Student: The target is the PTS lactose/cellobiose transporter subunit IIA from Clostridium innocuum: MSEADFETAEVKLKEAQTKITEAHKVQTDAIQGETRGDESEYSLLFAHAQDTLMTIYSEINIAKQLLKIFSAYEKRISALEK

The starting design is an 87-residue minibinder: MSPRRASTTAIIFELIAAALEELSSEGFLDAIASSVDRILRAASGGSGPELARRIARSVKRRLRRHFRSKKAEAEEMARILEEELRQ

In silico complex, binder last:
């Protein structure tokens, strides 16, 4: 993996993380600012949004760890190659 | 659902879709596929370059499908909530 390709992947992950972090803040502020009262399908959609947010957050975190592992191995491979 | 909760939910789905746009971009997917291809070739000592290429393409195709599907779902949820808010 070239240095440019690795940097591109990191930029895209950082941009995705920024959106997820903002969504998490919106969710946290909404929970702190509202009383419970919703028993409708719209409450279910809010819960679905929370579940989806946590899923994508987890996928981004896993991708970050994989990129760290890929980078470490690429450096070792590059050091051995002539 | 209150209008505030519905608006908040739509914003969350829109931000999720925006994140998935980045993860389904060709730049990100190409970088991942290139990394997989290079690591597999190094691990095999250069033997089987066609297999490494095939696996890298499969990873790219599967990730593209996965993130695009989640993005489309998030966009649909946002559209439903935005339409409801207009009622």
């Amino acid at each position: 993996m070239s240095e440019a390709d690795f940097e591109t992947a990191e930029v895209k992950l950082k941009e995705a993380q920024t959106k997820i972090t903002e969504a998490h803040k919106v969710q946290t502020d909404a929970i702190q600012g509202e009383t419970r009262g919703d028993e409708s399908e719209y409450s279910l959609l809010f819960a679905h949004a929370q579940d989806t947010l946590m899923t994508i957050y987890s996928e981004i975190n896993i991708a970050k760890q994989l990129l760290k592992i890929f980078s470490a191995y690429e450096k070792r491979i590059s050091a051995l190659e002539k | 659902m209150s209008p505030r909760r519905a608006s908040t939910t739509a914003i969350i789905f829109e931000l999720i879709a925006a994140a998935l746009e980045e993860l389904s971009s060709e730049g990100f997917l190409d970088a991942i596929a290139s990394s997989v291809d290079r690591i597999l070739r190094a691990a095999s000592g250069g033997s089987g370059p066609e297999l490494a290429r095939r696996i890298a393409r499969s990873v790219k195709r599967r990730l593209r499908r996965h993130f695009r599907s989640k993005k489309a779902e998030a966009e649909e949820m946002a559209r439903i909530l935005e339409e409801e808010l207009r009622q």

Where do they meet?

Tutor: On a mostly helical surface of the target. The binder's first helix lies along target residues including Ala16, Val26, Ala49 and Ile56. Its second reaches the target's Ala9 and Phe70, and its third reaches His48 and Glu59. Every structure here, and every gain, loss or tie, is computed rather than measured. Each variant is compared with the reference, the best design so far.

Student: Take alanine in place of the binder's Met1 and arginine in place of Leu23. Better binder, worse, or equivalent?

Tutor: A far worse binder, by prediction, with no reliable pose. In the reference, Met1 touches the target's Ser43 and Leu45, and Leu23 rests on its Ala16 and Ile60. A charge on that nonpolar patch is a plausible culprit, but the two substitutions cannot be separated.

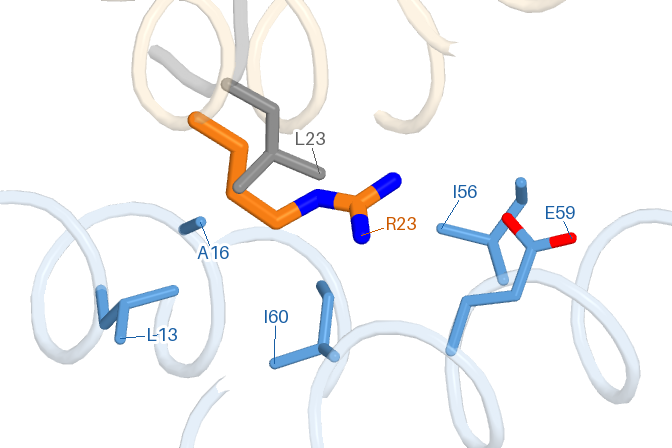
Arginine in place of Leu23 near the target's Ala16 and Ile60, with the old side chain gray, the new one orange and target residues blue. In every panel, a dashed line is a polar contact in that particular model; the text goes by what most predictions agree on, which may be fewer bonds.

Student: Does arginine in place of Pro3 make the binder stickier?

Tutor: No, it is predicted to be about equally sticky, so Pro3 stays. Neither side chain keeps steady contact with the target, which probably explains the indifference.

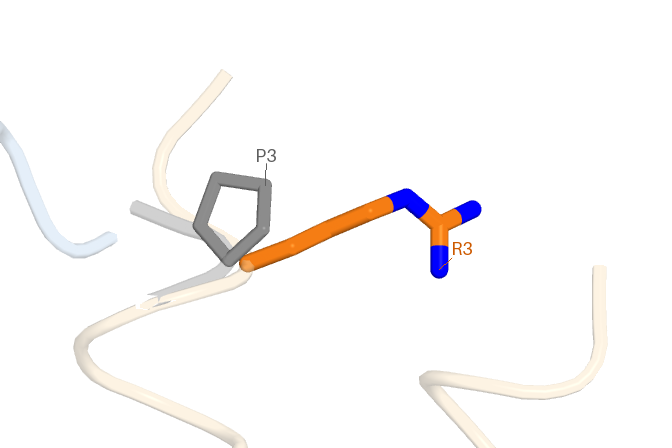
Arginine in place of Pro3, with no target residue close enough to show.

Student: Is arginine in place of Ile32 an upgrade?

Tutor: No, a large predicted downgrade, without a dependable pose. Ile32, in the second helix, only grazes the target's Leu67, so that contact hardly explains it. Perhaps a long, charged side chain disrupts nonpolar packing there, within the binder or against the target.

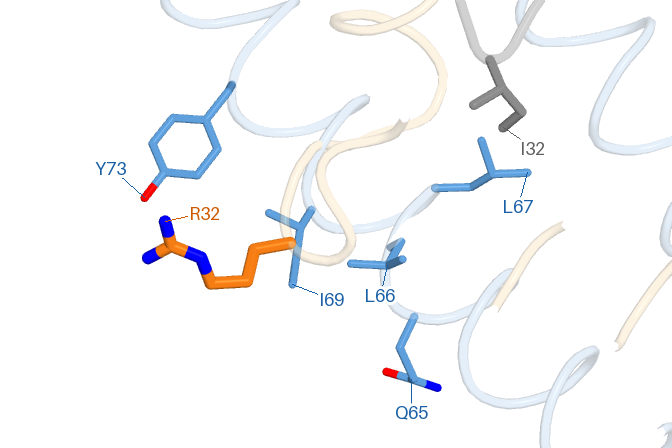
Arginine in place of Ile32, overlaid on the reference pose near the target's Leu66, Leu67 and Ile69.

Student: Do asparagine in place of Leu15 and tryptophan in place of Leu23 strengthen or weaken the complex?

Tutor: They are predicted to weaken it greatly, leaving its arrangement uncertain. Leu15 normally lies against the target's Glu22 and Ala23. Asparagine offers less nonpolar surface, while tryptophan may be too bulky beside the target's Ala16 and Ile60. Either could be responsible.

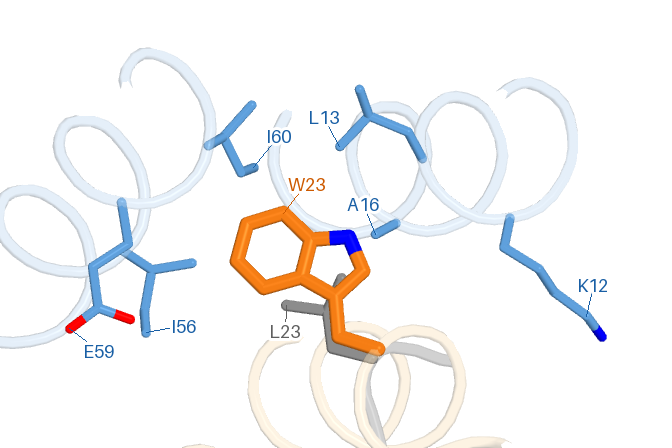
Tryptophan in place of Leu23 near the target's Leu13, Ala16 and Ile60.

Student: Are leucine in place of Arg5 and aspartate in place of Glu22 likely to make it stickier?

Tutor: Yes, the prediction is stickier, and this becomes the reference. Leu5 keeps arginine's contact with the target's Phe46 but gives up a salt bridge to its Glu34. The shorter Asp22 forms a salt bridge with the target's Lys19 instead of Lys12 and adds a hydrogen bond to the backbone of Ala16, though it remains near the like-charged Glu15. Leucine may suit the aromatic ring, and aspartate may fit more snugly, but the credit belongs to the pair.

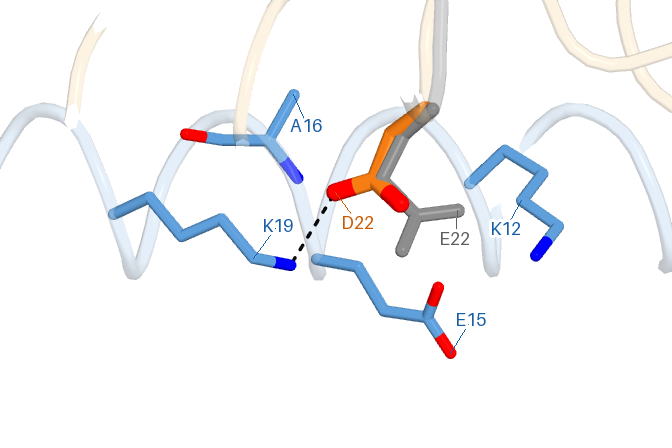
Aspartate in place of Glu22 among the target's Lys12, Glu15, Ala16 and Lys19.

Student: With tyrosine in place of Phe13 and leucine in place of Ala19, would it bind less well than the reference?

Tutor: Yes, far less well in the prediction, and no convincing pose emerges. Phe13 sits on the target's His48 and Ala49, while Ala19 nestles against its Ala16, Lys19 and Ile20. Both substitutions add bulk, so crowding is possible, though this variant alone cannot say where.

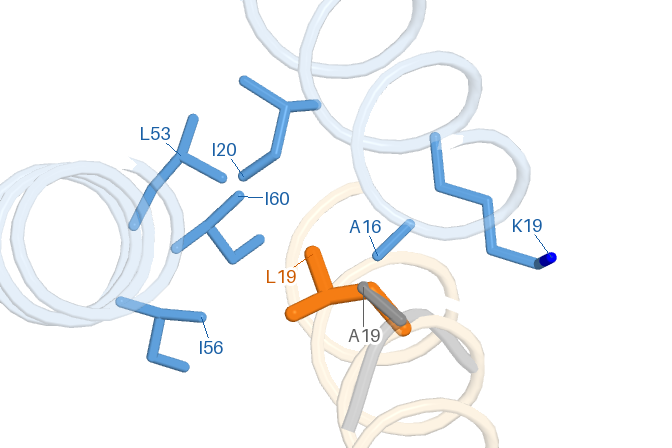
Leucine in place of Ala19 near the target's Ala16, Lys19 and Ile20.

Student: How does proline in place of Thr8 rate: better, worse, or equivalent?

Tutor: Equivalent, as modelled, so Thr8 stays. Both touch the target's Ala30, although the binder's Leu5 loses contact with the target's Phe46. Proline often disrupts helices, but may be tolerated this near the start of one.

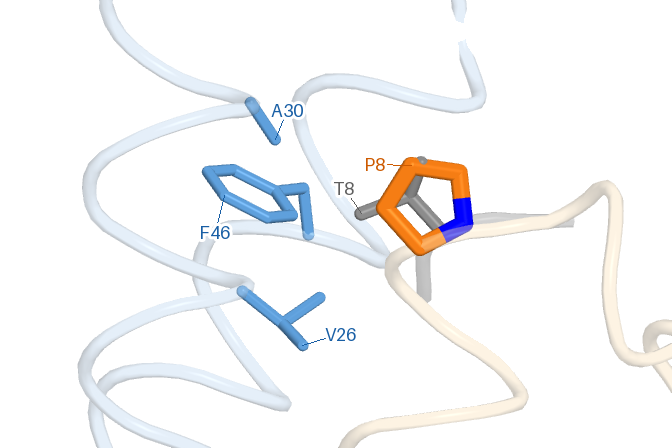
Proline in place of Thr8 near the target's Val26, Ala30 and Phe46.

Student: Is the binder stickier with arginine in place of Asp22 and tryptophan in place of Leu23?

Tutor: No, it is predicted to be far less sticky, with no trustworthy pose. Arginine removes the acid that pairs with the target's Lys19 and brings positive charge near that lysine and Lys12. Tryptophan again may crowd the space leucine fills, so the blame is unresolved.

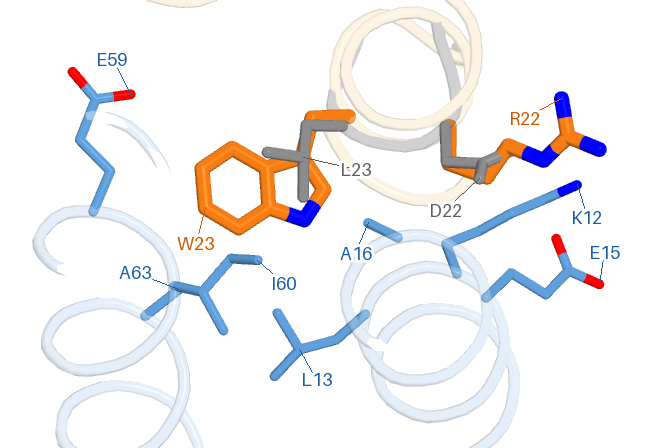
Arginine in place of Asp22 and tryptophan in place of Leu23 near the target's Lys12, Glu15, Ala16 and Ile60.

Student: Would phenylalanine in place of Leu20 and isoleucine in place of Leu23 be an upgrade?

Tutor: No, a predicted downgrade. Phe20 still meets the target's Ile56, but Ile23 loses the target's Ile60 and only brushes its Leu13 and Ala16. Nearby contacts shift too, with the binder's His66 no longer packing against the target's Glu59. Isoleucine branches closer to the backbone than leucine, so shape may matter as well as greasiness, though the bulkier Phe20 could contribute.

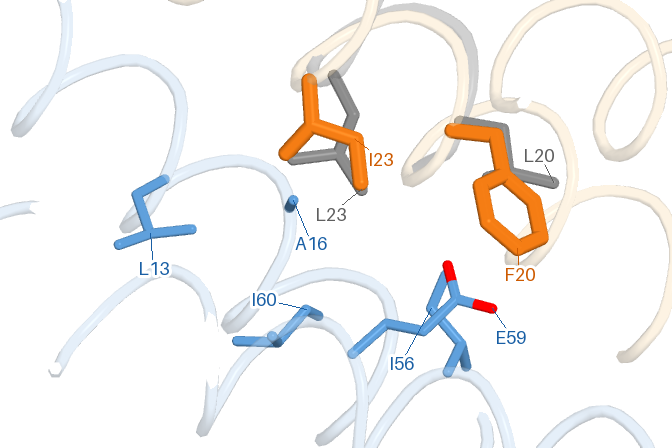
Phenylalanine in place of Leu20 and isoleucine in place of Leu23 near the target's Leu13, Ala16, Ile56 and Ile60.

Student: Does threonine in place of Ala18 strengthen or weaken the complex?

Tutor: It weakens the modelled complex. Both residues touch the target's Lys19, and the small shifts elsewhere, such as the binder's Ile12 leaving the target's Ala49, offer no clear explanation. Threonine's poorer fit to a helix is one possibility.

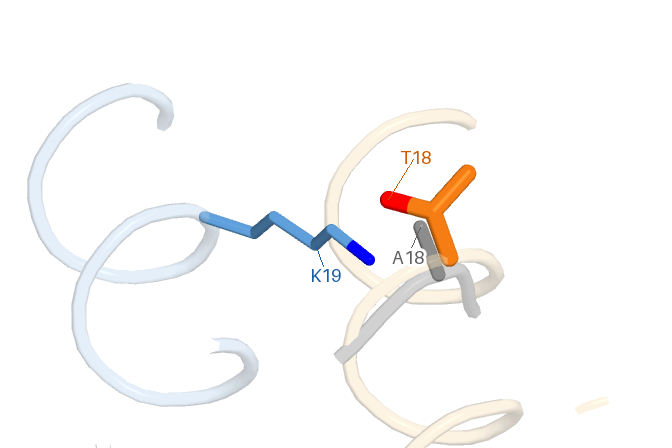
Threonine in place of Ala18 beside the target's Lys19.

Student: Is tyrosine in place of Phe13, on its own, likely to make it stickier?

Tutor: No, predicted binding is about unchanged, so Phe13 stays. Tyrosine keeps the packing on the target's His48 and Ala49 and adds hydrogen bonds to His48 and the backbone of Leu45 and Ala49. Those may merely repay the cost of taking a hydroxyl out of water, and the binder's Ile12 and Met77 also lose some contact. This tolerance points to Leu19 as the likely problem in the earlier pair.

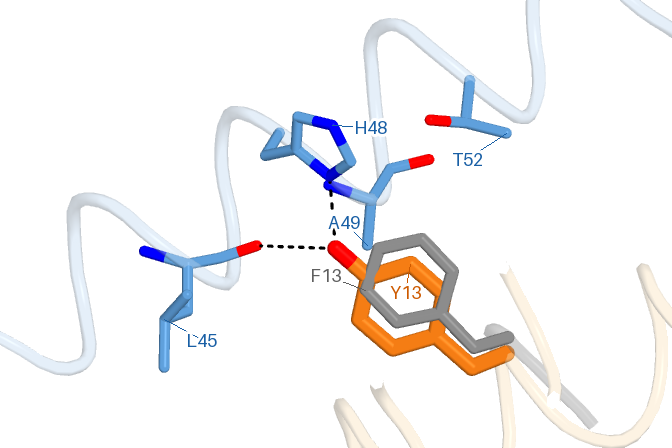
Tyrosine in place of Phe13 near the target's Leu45, His48 and Ala49.

Student: Would it bind less well with valine in place of Ile39?

Tutor: No, it is expected to bind about as well, and Ile39 is retained. Valine keeps the contact with the target's Phe70 and also touches its Tyr73, while the binder's Ser35 slips off Phe70. Either branched, nonpolar side chain seems adequate against these rings.

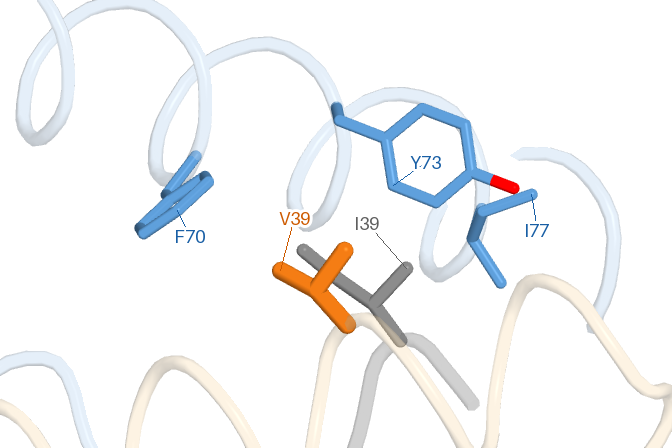
Valine in place of Ile39 near the target's Phe70, Tyr73 and Ile77.

Student: Evaluate tyrosine in place of Ala31: better, worse, or equivalent?

Tutor: A better binder, by prediction, and the new reference. Alanine, in the second helix, reaches only the target's Asp5. Tyrosine keeps that contact and extends to the target's Phe6, Ala9, Leu67, Phe70 and Glu74. Its ring apparently fills a largely nonpolar space between target helices, outweighing lost packing by the binder's Thr8 and Arg38.

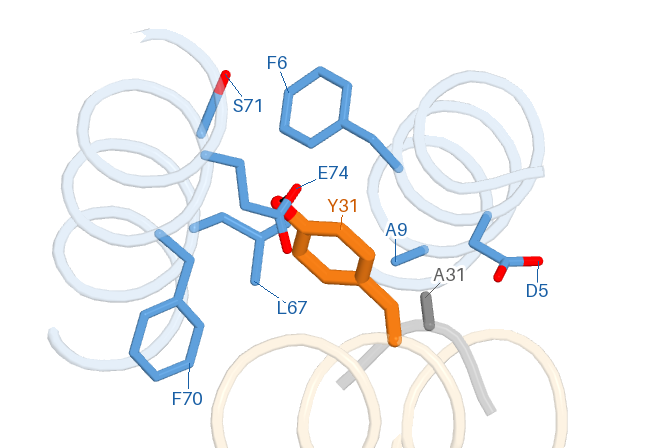
Tyrosine in place of Ala31 among the target's Asp5, Phe6, Ala9, Leu67, Phe70 and Glu74.

Student: Do arginine in place of Ile39 and glutamate in place of Lys70 make it stickier?

Tutor: No, less sticky, the prediction says. In this reference Ile39 touches the target's Phe70 and Tyr73. Arginine keeps Tyr73 but trades the packing on Phe70 for a hydrogen bond to its backbone. In the binder's third helix, Glu70 loses lysine's contact with the target's Ile56 and sits near the negative Glu59. Lost packing and repulsion could both contribute.

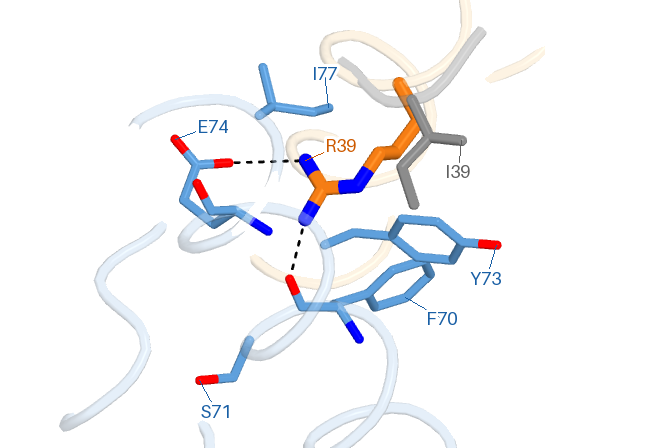
Arginine in place of Ile39 near the target's Phe70, Tyr73 and Glu74.

Student: Does lysine in place of Ile11 count as an upgrade?

Tutor: No, more of a predicted sidegrade, so Ile11 stays. Both lie against the target's Val26. Lysine's carbon chain can probably supply that contact while its charge stays in water.

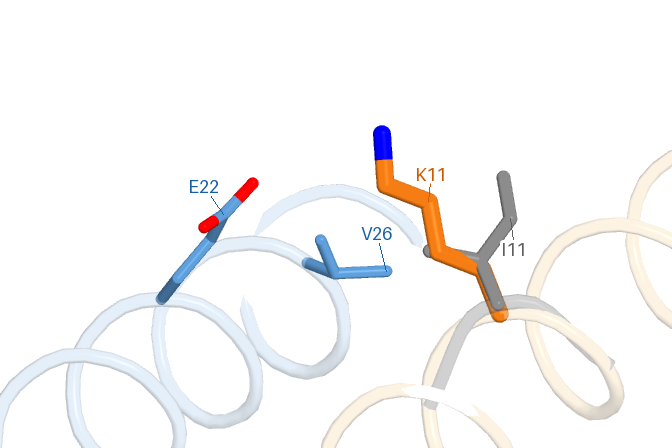
Lysine in place of Ile11 near the target's Glu22 and Val26.

Student: Do leucine in place of Ala6 and leucine in place of Glu84 strengthen or weaken the complex?

Tutor: Neither, as computed, and the reference stands. Neither position holds steady contact with the target before or after, so the added nonpolar surface seems to have nothing to grip.

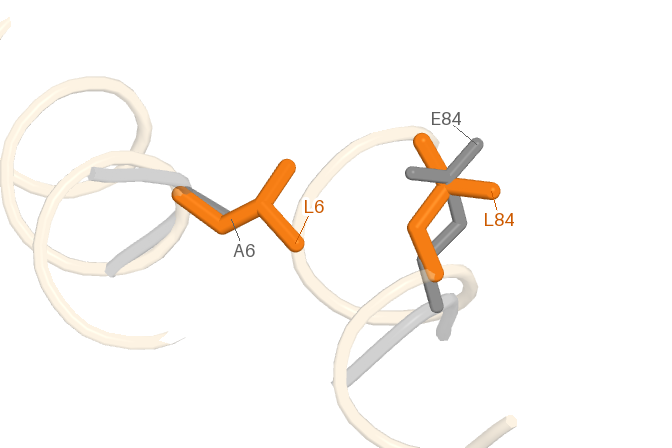
Leucines in place of Ala6 and Glu84, with no target residue close enough to show.

Student: Which design comes out best overall?

Tutor: The one carrying Leu5, Asp22 and Tyr31, which has a confidently modelled interface and is predicted to bind far better than the start: MSPRLASTTAIIFELIAAALEDLSSEGFLDYIASSVDRILRAASGGSGPELARRIARSVKRRLRRHFRSKKAEAEEMARILEEELRQ

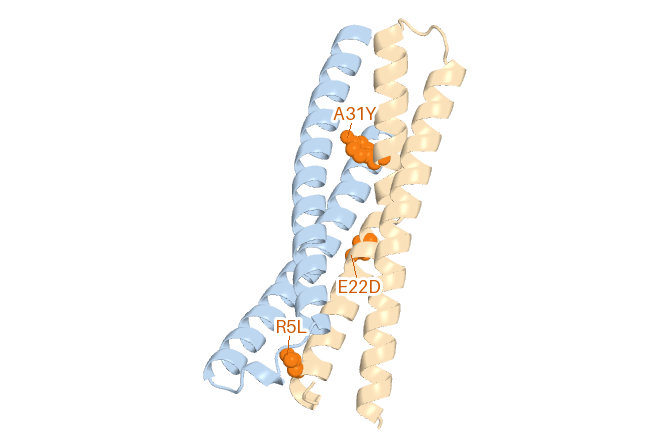
The final complex, with the target pale blue, the binder pale orange and side chains that differ from the start as orange spheres.

Student: So what does this target want from a binder?

Tutor: The predictions favor closely fitted, mostly nonpolar packing. In the binder's first helix, that means an aromatic ring at 13 against the target's His48 and Ala49, small alanines at 18 and 19, and leucines at 15, 20 and 23, although those leucines only change alongside other substitutions. Ile12, Ile16 and Phe28 also carry the modelled interface but are never varied. Leu5 by the target's Phe46 and Asp22 by its Lys19 are favored as a pair.

In the second helix, the clearest single gain is tyrosine at 31, reaching the target's Phe6, Leu67 and Phe70, with isoleucine at 32 and isoleucine or valine at 39 nearby. Binder positions 3, 6, 8, 11 and 84 tolerate the substitutions tried, without benefit.

The predictions argue against arginine at 32 and threonine at 18. With less certainty, they also disfavor bulk at 19, charge or a different shape at 23, positive charge at 22 or 39, and an acid at 70 facing the target's Glu59.